# Mutating a nanobody against ThiS

The target is the thiamine biosynthesis protein ThiS from Bermanella.

Target sequence: MTASSDQKIKIKIRVNGEEFATEQPALLIGILQEHVQKLDIDLEHCVIAVNQCLVHRHQYDEFELKDNDEVDILTAVVGG

Starting nanobody, numbered sequentially along the chain: EVQLVESGGGLVQAGGFLRLSCELRGSISSLYNMAWFRQAPGKEREFVAGMLGINVYQEFVKGRFTISRDNAKSTVYLQMSSLKPEDTAIYFCARPRPGGGFTLNGKGLYWGRGTQVTVSS

Structure prediction before any mutation:
């Protein structure tokens, strides 16, 4: 949906405790891909939680984020 | 040698509550990335809750279960409330091996023997 003004609903989420501004629809996979490059992490070895609830890998591309959602990208073996 | 010892399971009516305990014994005292899994008859073992930097919960226990720890006792707890018959399972605690990481499929984890939770209607 790319009609002009009302299709660009802005939200704020938190990713690993840091605020991140984005626009709806905000799919989890998109947020994760942006942070993969920034944080040099490997999503295959991460556990992803939204509001402390586990999100499985097969759900990333259908999970829609809402305003004030807290996303935690938890690495199991990857160093910092 | 590392050993995980679960306790606190039992028979409880729907709507009830239980607290499970998992004591870490042996040469490793860190409660690093400890988690609870469960396995119902005929099903695969599934993640329930874990202390993975933050507390993380499976959707089906949202708001009903709380994971916590007592470092002095080397013990992790699972406080379960609003129990449902579908929560009936053997509950296992788990922890990564030294040098390893947490996995959702349980590969590479140390496991306890489990404690049975049975919720009747």
């Amino acid at each position: 949906m790319t009609a002009s003004s009302d299709q660009k609903i802005k939200i704020k989420i938190r990713v690993n405790g840091e605020e991140f501004a984005t626009e709806q629809p905000a799919l989890l996979i998109g947020i994760l891909q942006e942070h993969v490059q920034k944080l040099d992490i490997d999503l295959e070895h991460c556990v992803i939680a939204v509001n402390q609830c586990l999100v499985h890998r097969h759900q990333y591309d259908e999970f829609e984020l809402k305003d004030n959602d807290e996303v935690d990208i938890l690495t199991a073996v990857v160093g910092g | 040698e590392v050993q995980l010892v679960e306790s606190g399971g039992g028979l409880v009516q729907a709507g009830g509550f239980l607290r499970l305990s998992c004591e870490l014994r042996g040469s490793i005292s860190s409660l690093y990335n400890m988690a609870w899994f469960r396995q119902a008859p005929g099903k695969e073992r599934e993640f329930v809750a874990g202390m993975l930097g933050i507390n993380v919960y499976q959707e089906f226990v949202k708001g009903r279960f709380t994971i916590s720890r007592d470092n002095a006792k080397s013990t992790v707890y699972l406080q379960m409330s609003s129990l449902k018959p579908e929560d009936t399972a053997i509950y296992f605690c788990a922890r990564p091996r030294p040098g390893g990481g947490f996995t959702l499929n349980g590969k590479g984890l140390y496991w306890g023997r489990g404690t049975q939770v049975t919720v009747s209607s």

All structures and binding effects here come from computed models of the complex, not from measurements.

## V to I at position 56

What does a slightly larger side chain, isoleucine, do at this CDR2 position? Predicted binding is weaker, so the starting design remains the incumbent. The binder's V56 rests against target A49 and L54. I56 keeps both and reaches target L74, but the binder's I54 loses its own contact with L74, suggesting that the neighbours compete for space.

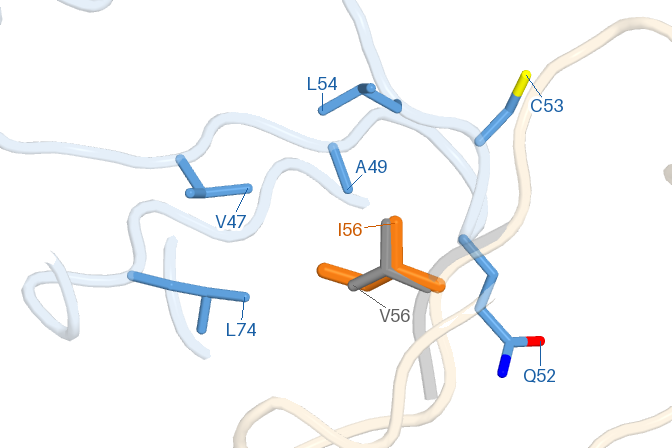
V to I at position 56, with the old side chain gray, the new one orange and target residues, including A49, L54 and L74, blue. Dashes in these pictures mark polar contacts in a single prediction; the text follows the consensus of the predictions, so the two can differ.

## L to N at position 104

How does asparagine fare in place of this CDR3 leucine? The candidate is a far poorer predicted binder. L104 lies against target V47 and L54, whereas the mutant cannot be placed reliably on the target. A polar amide probably suits that greasy patch badly.

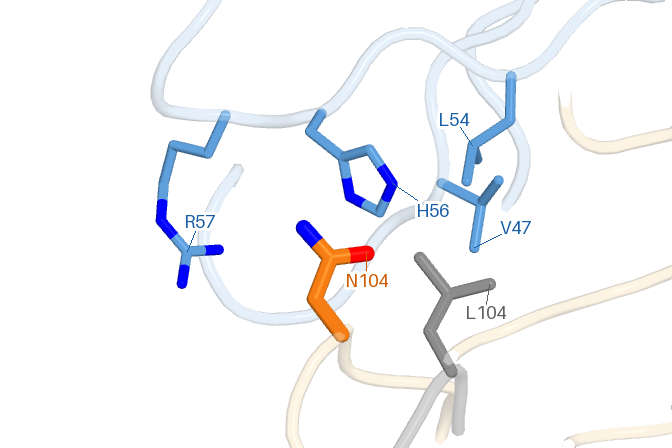
L to N at position 104, near target V47 and L54.

## Y to K at position 57, E to V at position 59, F to Y at position 102

What follows when lysine and valine enter CDR2 and tyrosine enters CDR3? Computed binding drops sharply. In the incumbent, the backbone of Y57 hydrogen bonds to the backbone of target Q52 and L54, E59 grazes target C53, and F102 leans on target V47. No dependable complex emerges for the candidate, and the mutations' separate effects are unknown.

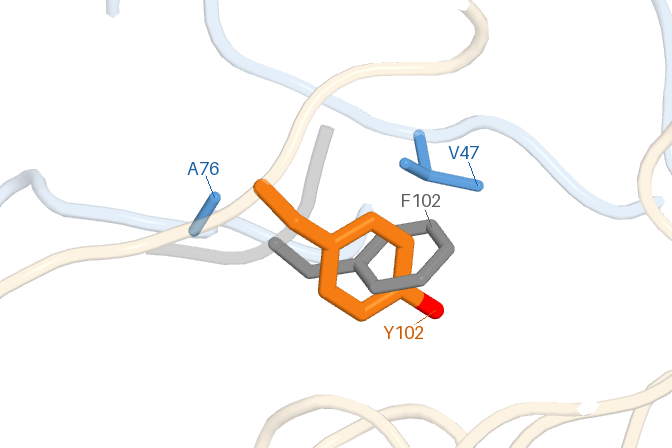
F to Y at position 102, overlaid on the incumbent's pose beside target V47 and A76.

## Q to A at position 58, P to L at position 98, G to Y at position 101

What if CDR2 takes a small alanine while CDR3 takes leucine and tyrosine? The predicted effect is strongly negative, with no trustworthy binding arrangement. Alanine cannot make Q58's hydrogen bond to target H56. P98 has no lasting contact and G101 only brushes target A76 and V77, but replacing proline and glycine could also reshape the loop.

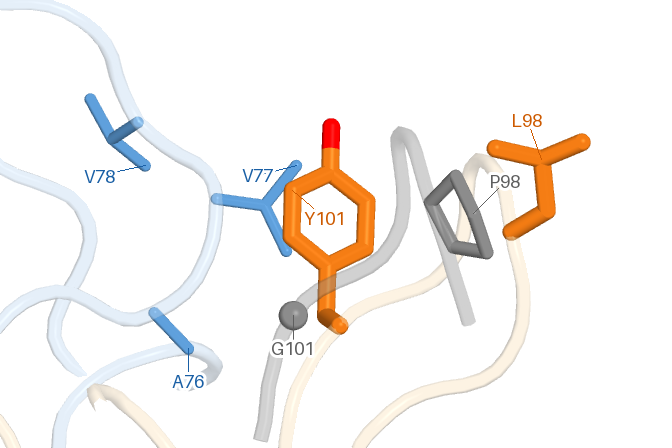
G to Y at position 101 and P to L at position 98, overlaid on the incumbent's pose near target A76, V77 and V78.

## Y to D at position 32, Q to K at position 58, K to E at position 107

How does the design respond to aspartate in CDR1, lysine in CDR2 and glutamate in CDR3? It becomes a poorer predicted binder. The nanobody docks differently, with K58 against target L74 and the hydrogen bond to target H56 gone. Positions 32 and 107 make no steady contact before or after, which points toward position 58 without proving it responsible.

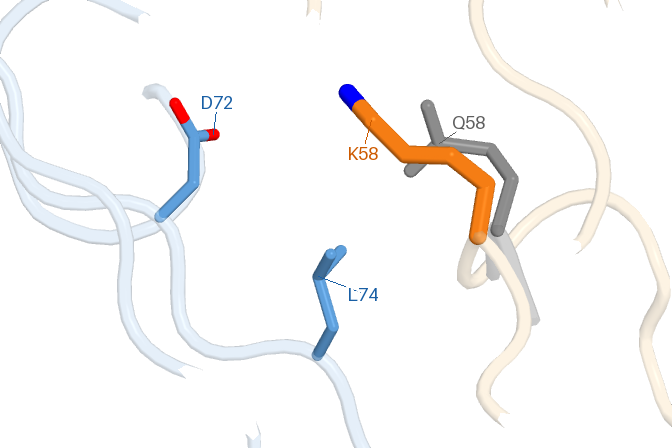
Q to K at position 58, with the old binder overlaid on the new pose near target D72 and L74.

## Q to E at position 58

What comes of exchanging this CDR2 glutamine for glutamate? Predicted binding is stronger, and the candidate becomes the incumbent. E58 keeps the hydrogen bond to target H56 and also packs against that residue. Glutamate has much the same reach as glutamine, and its carboxylate may be a better partner for the histidine ring.

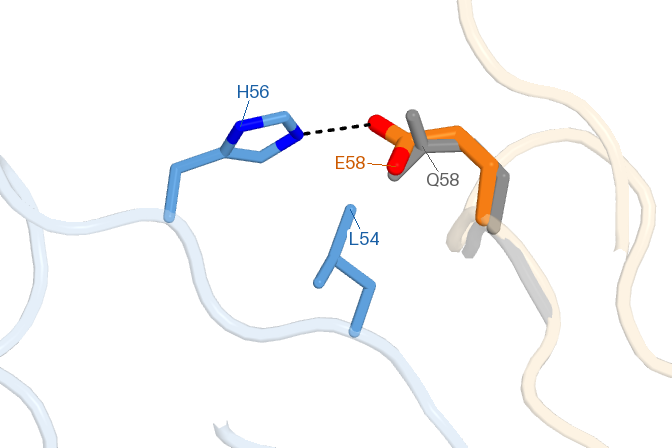
Q to E at position 58, beside target L54 and H56.

## N to T at position 33, E to Y at position 58, G to P at position 101

Where do threonine in CDR1, tyrosine in CDR2 and proline in CDR3 lead? Computed binding falls steeply. N33 only skims target V77, while T33 packs against it and hydrogen bonds to the backbone of V78. Position 101 stays peripheral. Y58, however, has no stable partner, and losing the link to target H56 plausibly outweighs the new contacts.

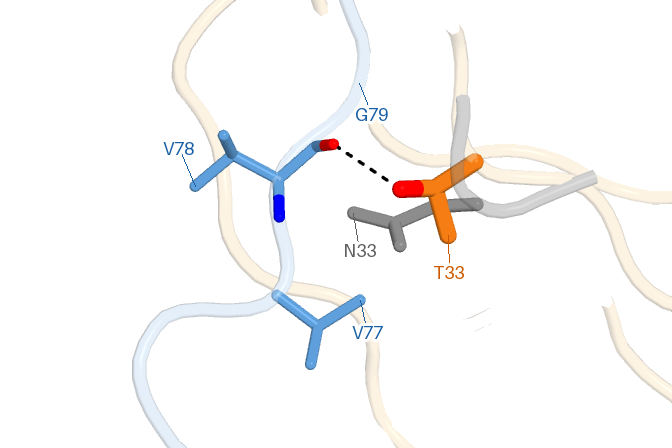
N to T at position 33, near target V77, V78 and G79.

## V to I at position 56, E to A at position 58, G to S at position 101

And isoleucine and alanine in CDR2, with serine in CDR3? The combination is predicted to be very harmful. I56 adds contacts with target Q52 and L74, and again the binder's I54 loses L74. A58 gives up target H56, while S101 merely grazes target A76. Both CDR2 mutations probably contribute.

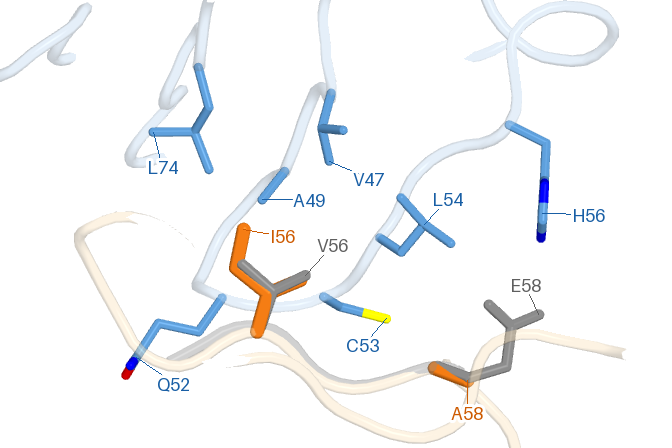
V to I at position 56 and E to A at position 58, with target A49, Q52, L54, H56 and L74.

## I to F at position 54, G to L at position 100, G to R at position 101

What happens with phenylalanine in CDR2 and leucine and arginine replacing CDR3 glycines? This is a better predicted binder, and all three mutations carry forward. I54 touches target D72 and L74; F54 covers these plus A49 and I73, although the binder's N55 loses its hydrogen bond to target Q52. L100 makes no steady contact, and R101 only brushes target D42 and A76. The ring's broader packing is the likeliest explanation, though it is not tested alone.

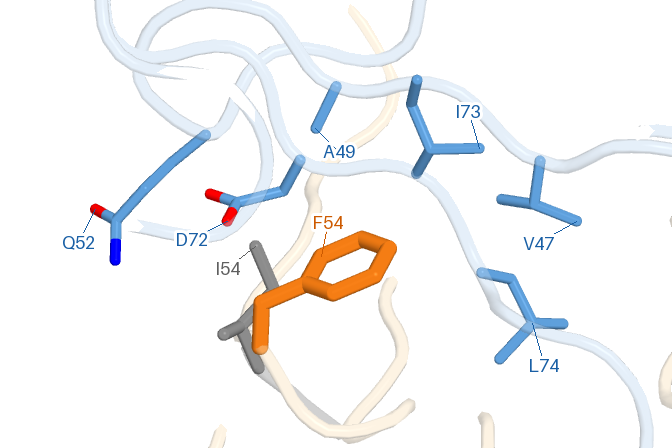
I to F at position 54, with target A49, D72, I73 and L74.

## Y to D at position 32, N to M at position 33, G to S at position 99

What do aspartate and methionine in CDR1 do alongside serine in CDR3? Computed binding goes up, making this the incumbent. N33 hardly reaches target L74, whereas the longer, nonpolar M33 settles against L74 and V78, which may explain the gain. D32 has no steady partner, and S99 just skims target V77. In this model the binder's R101 also forms a salt bridge with target D42 and lies against H45.

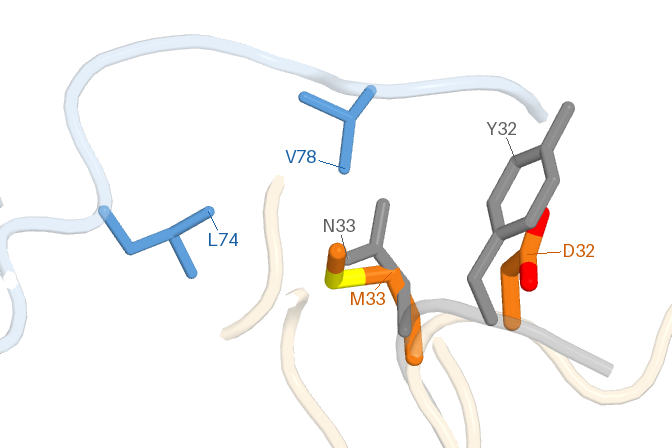
N to M at position 33 and Y to D at position 32, with target L74 and V78.

## I to S at position 28, F to H at position 54, R to E at position 101

How do serine in CDR1, histidine in CDR2 and a charge reversal in CDR3 play out? Predicted binding is much weaker. The pose shifts: H54 keeps target D72 and L74 but loses A49 and I73, and the binder's M33 slips off L74. E101 leaves target D42 and H45 for V78, while position 28 stays out of contact. A more polar ring and repulsion from D42 could both be involved.

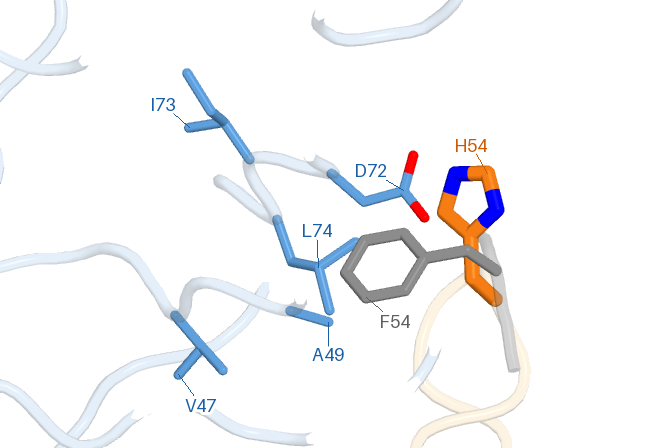
F to H at position 54, with target A49, D72, I73 and L74.

## V to Y at position 56, R to S at position 95, P to Y at position 98

What about tyrosine in CDR2, with serine and another tyrosine in CDR3? The predicted effect is large and negative, and the model finds no convincing complex. Tyrosine may be too bulky for V56's place against target A49 and L54, in keeping with the isoleucine result. R95 and P98 have no regular target contact but might support the shape of CDR3.

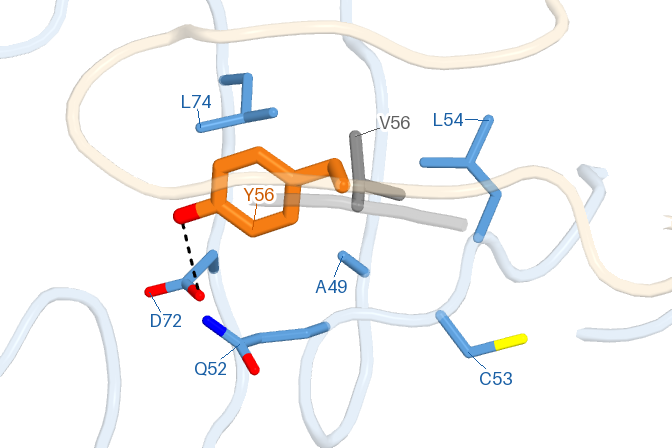
V to Y at position 56, near target A49, Q52 and L54.

## F to W at position 54

How does tryptophan compare with phenylalanine in CDR2? It makes a much poorer predicted binder. W54 still meets target D72, I73 and L74 but loses A49. The larger ring system probably fits less snugly, although that modest change in contacts does not fully explain so large a drop.

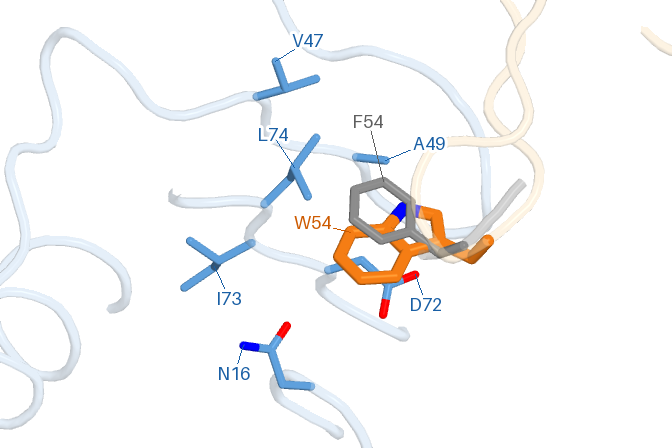
F to W at position 54, with target A49, D72, I73 and L74.

## L to E at position 52, Y to L at position 57, R to S at position 101

What results from glutamate and leucine in CDR2 plus serine in CDR3? Computed binding goes far down, and the nanobody's placement becomes uncertain. Each mutation has a possible cost: E52 puts a charge where leucine touches target L74, L57 alters the residue paired with the target backbone, and S101 cannot form the salt bridge to target D42.

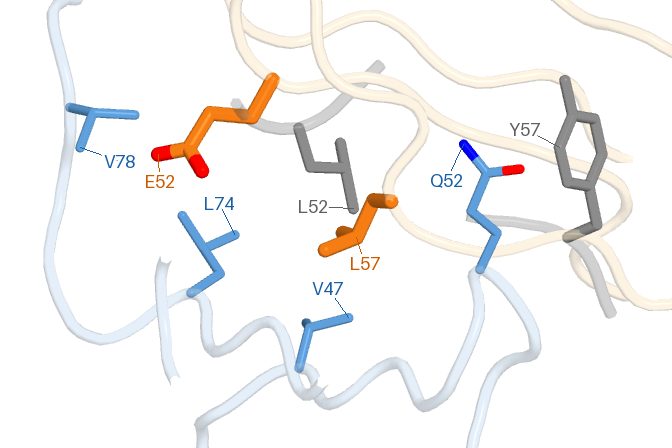
Y to L at position 57 and L to E at position 52, overlaid on the incumbent's pose near target Q52 and L74.

## Y to L at position 57

What does that CDR2 leucine do by itself? It is predicted to be severely harmful, leaving no reliable pose. Y57's hydrogen bonds to target Q52 and L54 use backbone atoms that leucine also has, so those contacts do not explain the result. The tyrosine side chain may help hold this segment in position for pairing.

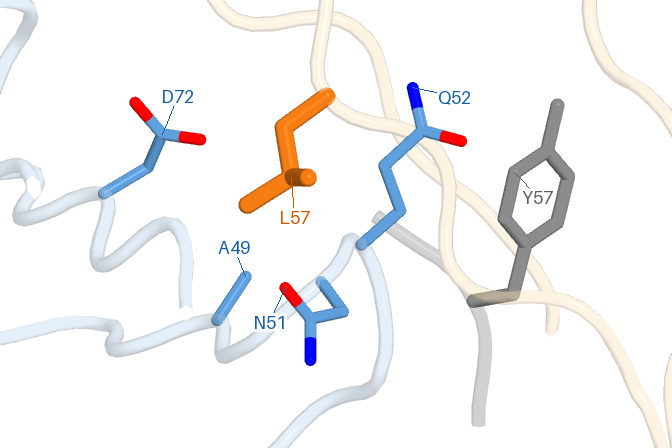
Y to L at position 57, overlaid on the incumbent's pose near target A49, N51, Q52 and D72.

## I to Y at position 28, S to M at position 99, L to F at position 100

What changes with tyrosine in CDR1 and methionine and phenylalanine in CDR3? Predicted binding is about the same, and the incumbent stays. S99 and L100 only graze target V77, and none of the new side chains makes a lasting contact. These positions appear to lie far enough from the interface to accept extra bulk.

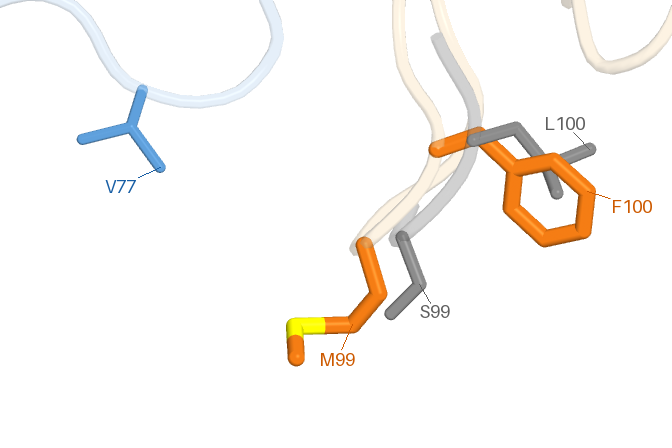
S to M at position 99 and L to F at position 100, with target V77.

## F to L at position 54, Y to R at position 57, P to L at position 98

How do leucine and arginine in CDR2 fare with leucine in CDR3? Predicted binding is far weaker, and no credible docking remains. Leucine may cover less of target A49, D72, I73 and L74 than F54 does. Replacing Y57 or P98 could matter as much, so the cause is unresolved.

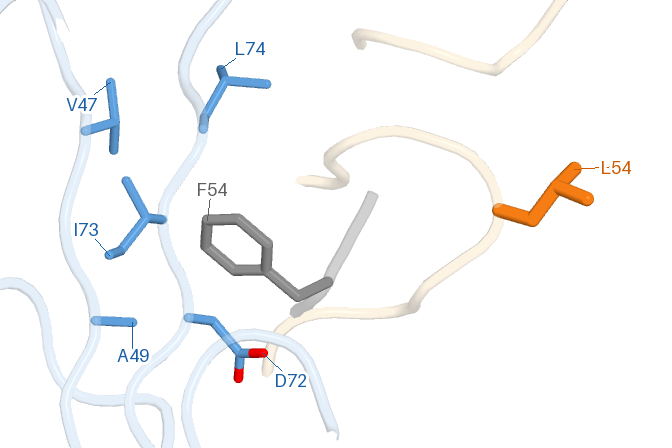
F to L at position 54, overlaid on the incumbent's pose with target A49, D72, I73 and L74.

## The final design and what the predictions favor

The best design is the incumbent, a far better predicted binder than the start. It carries Y to D at position 32, N to M at position 33, I to F at position 54, Q to E at position 58, G to S at position 99, G to L at position 100 and G to R at position 101.

Final sequence: EVQLVESGGGLVQAGGFLRLSCELRGSISSLDMMAWFRQAPGKEREFVAGMLGFNVYEEFVKGRFTISRDNAKSTVYLQMSSLKPEDTAIYFCARPRPSLRFTLNGKGLYWGRGTQVTVSS

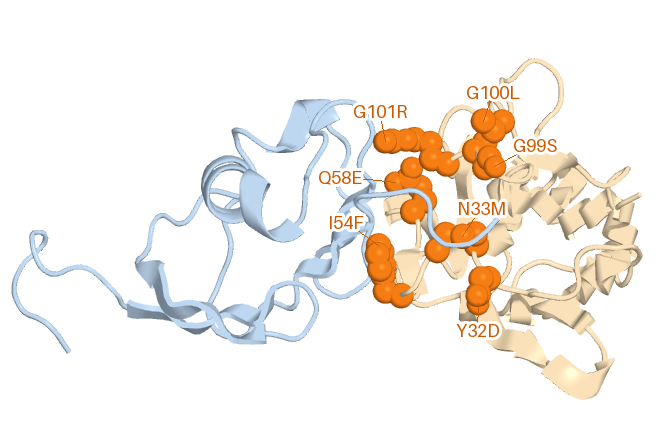
The final complex, with the target pale blue, the binder pale orange and side chains that differ from the start as orange spheres.

The predictions favor an interface built around CDR2. Binder position 54 does best with phenylalanine, spread over target A49, D72, I73 and L74. Position 56 prefers a compact valine against target A49 and L54. Position 57 should keep tyrosine where the backbones pair, and position 58 favors glutamate facing target H56, the only gain traced to a single mutation.

Around this core, the models favor hydrophobic leucine at binder position 104, against target L54. They also support L52 on target L74, M33 on target L74 and V78, and a positive R101 near target D42, though that evidence comes from combined mutations.

The predictions argue against enlarging position 56, putting tryptophan at 54, replacing Y57, losing the hydrogen bond at 58, or making 104 polar. Added bulk at positions 28, 99 and 100 is predicted to be harmless but brings no gain.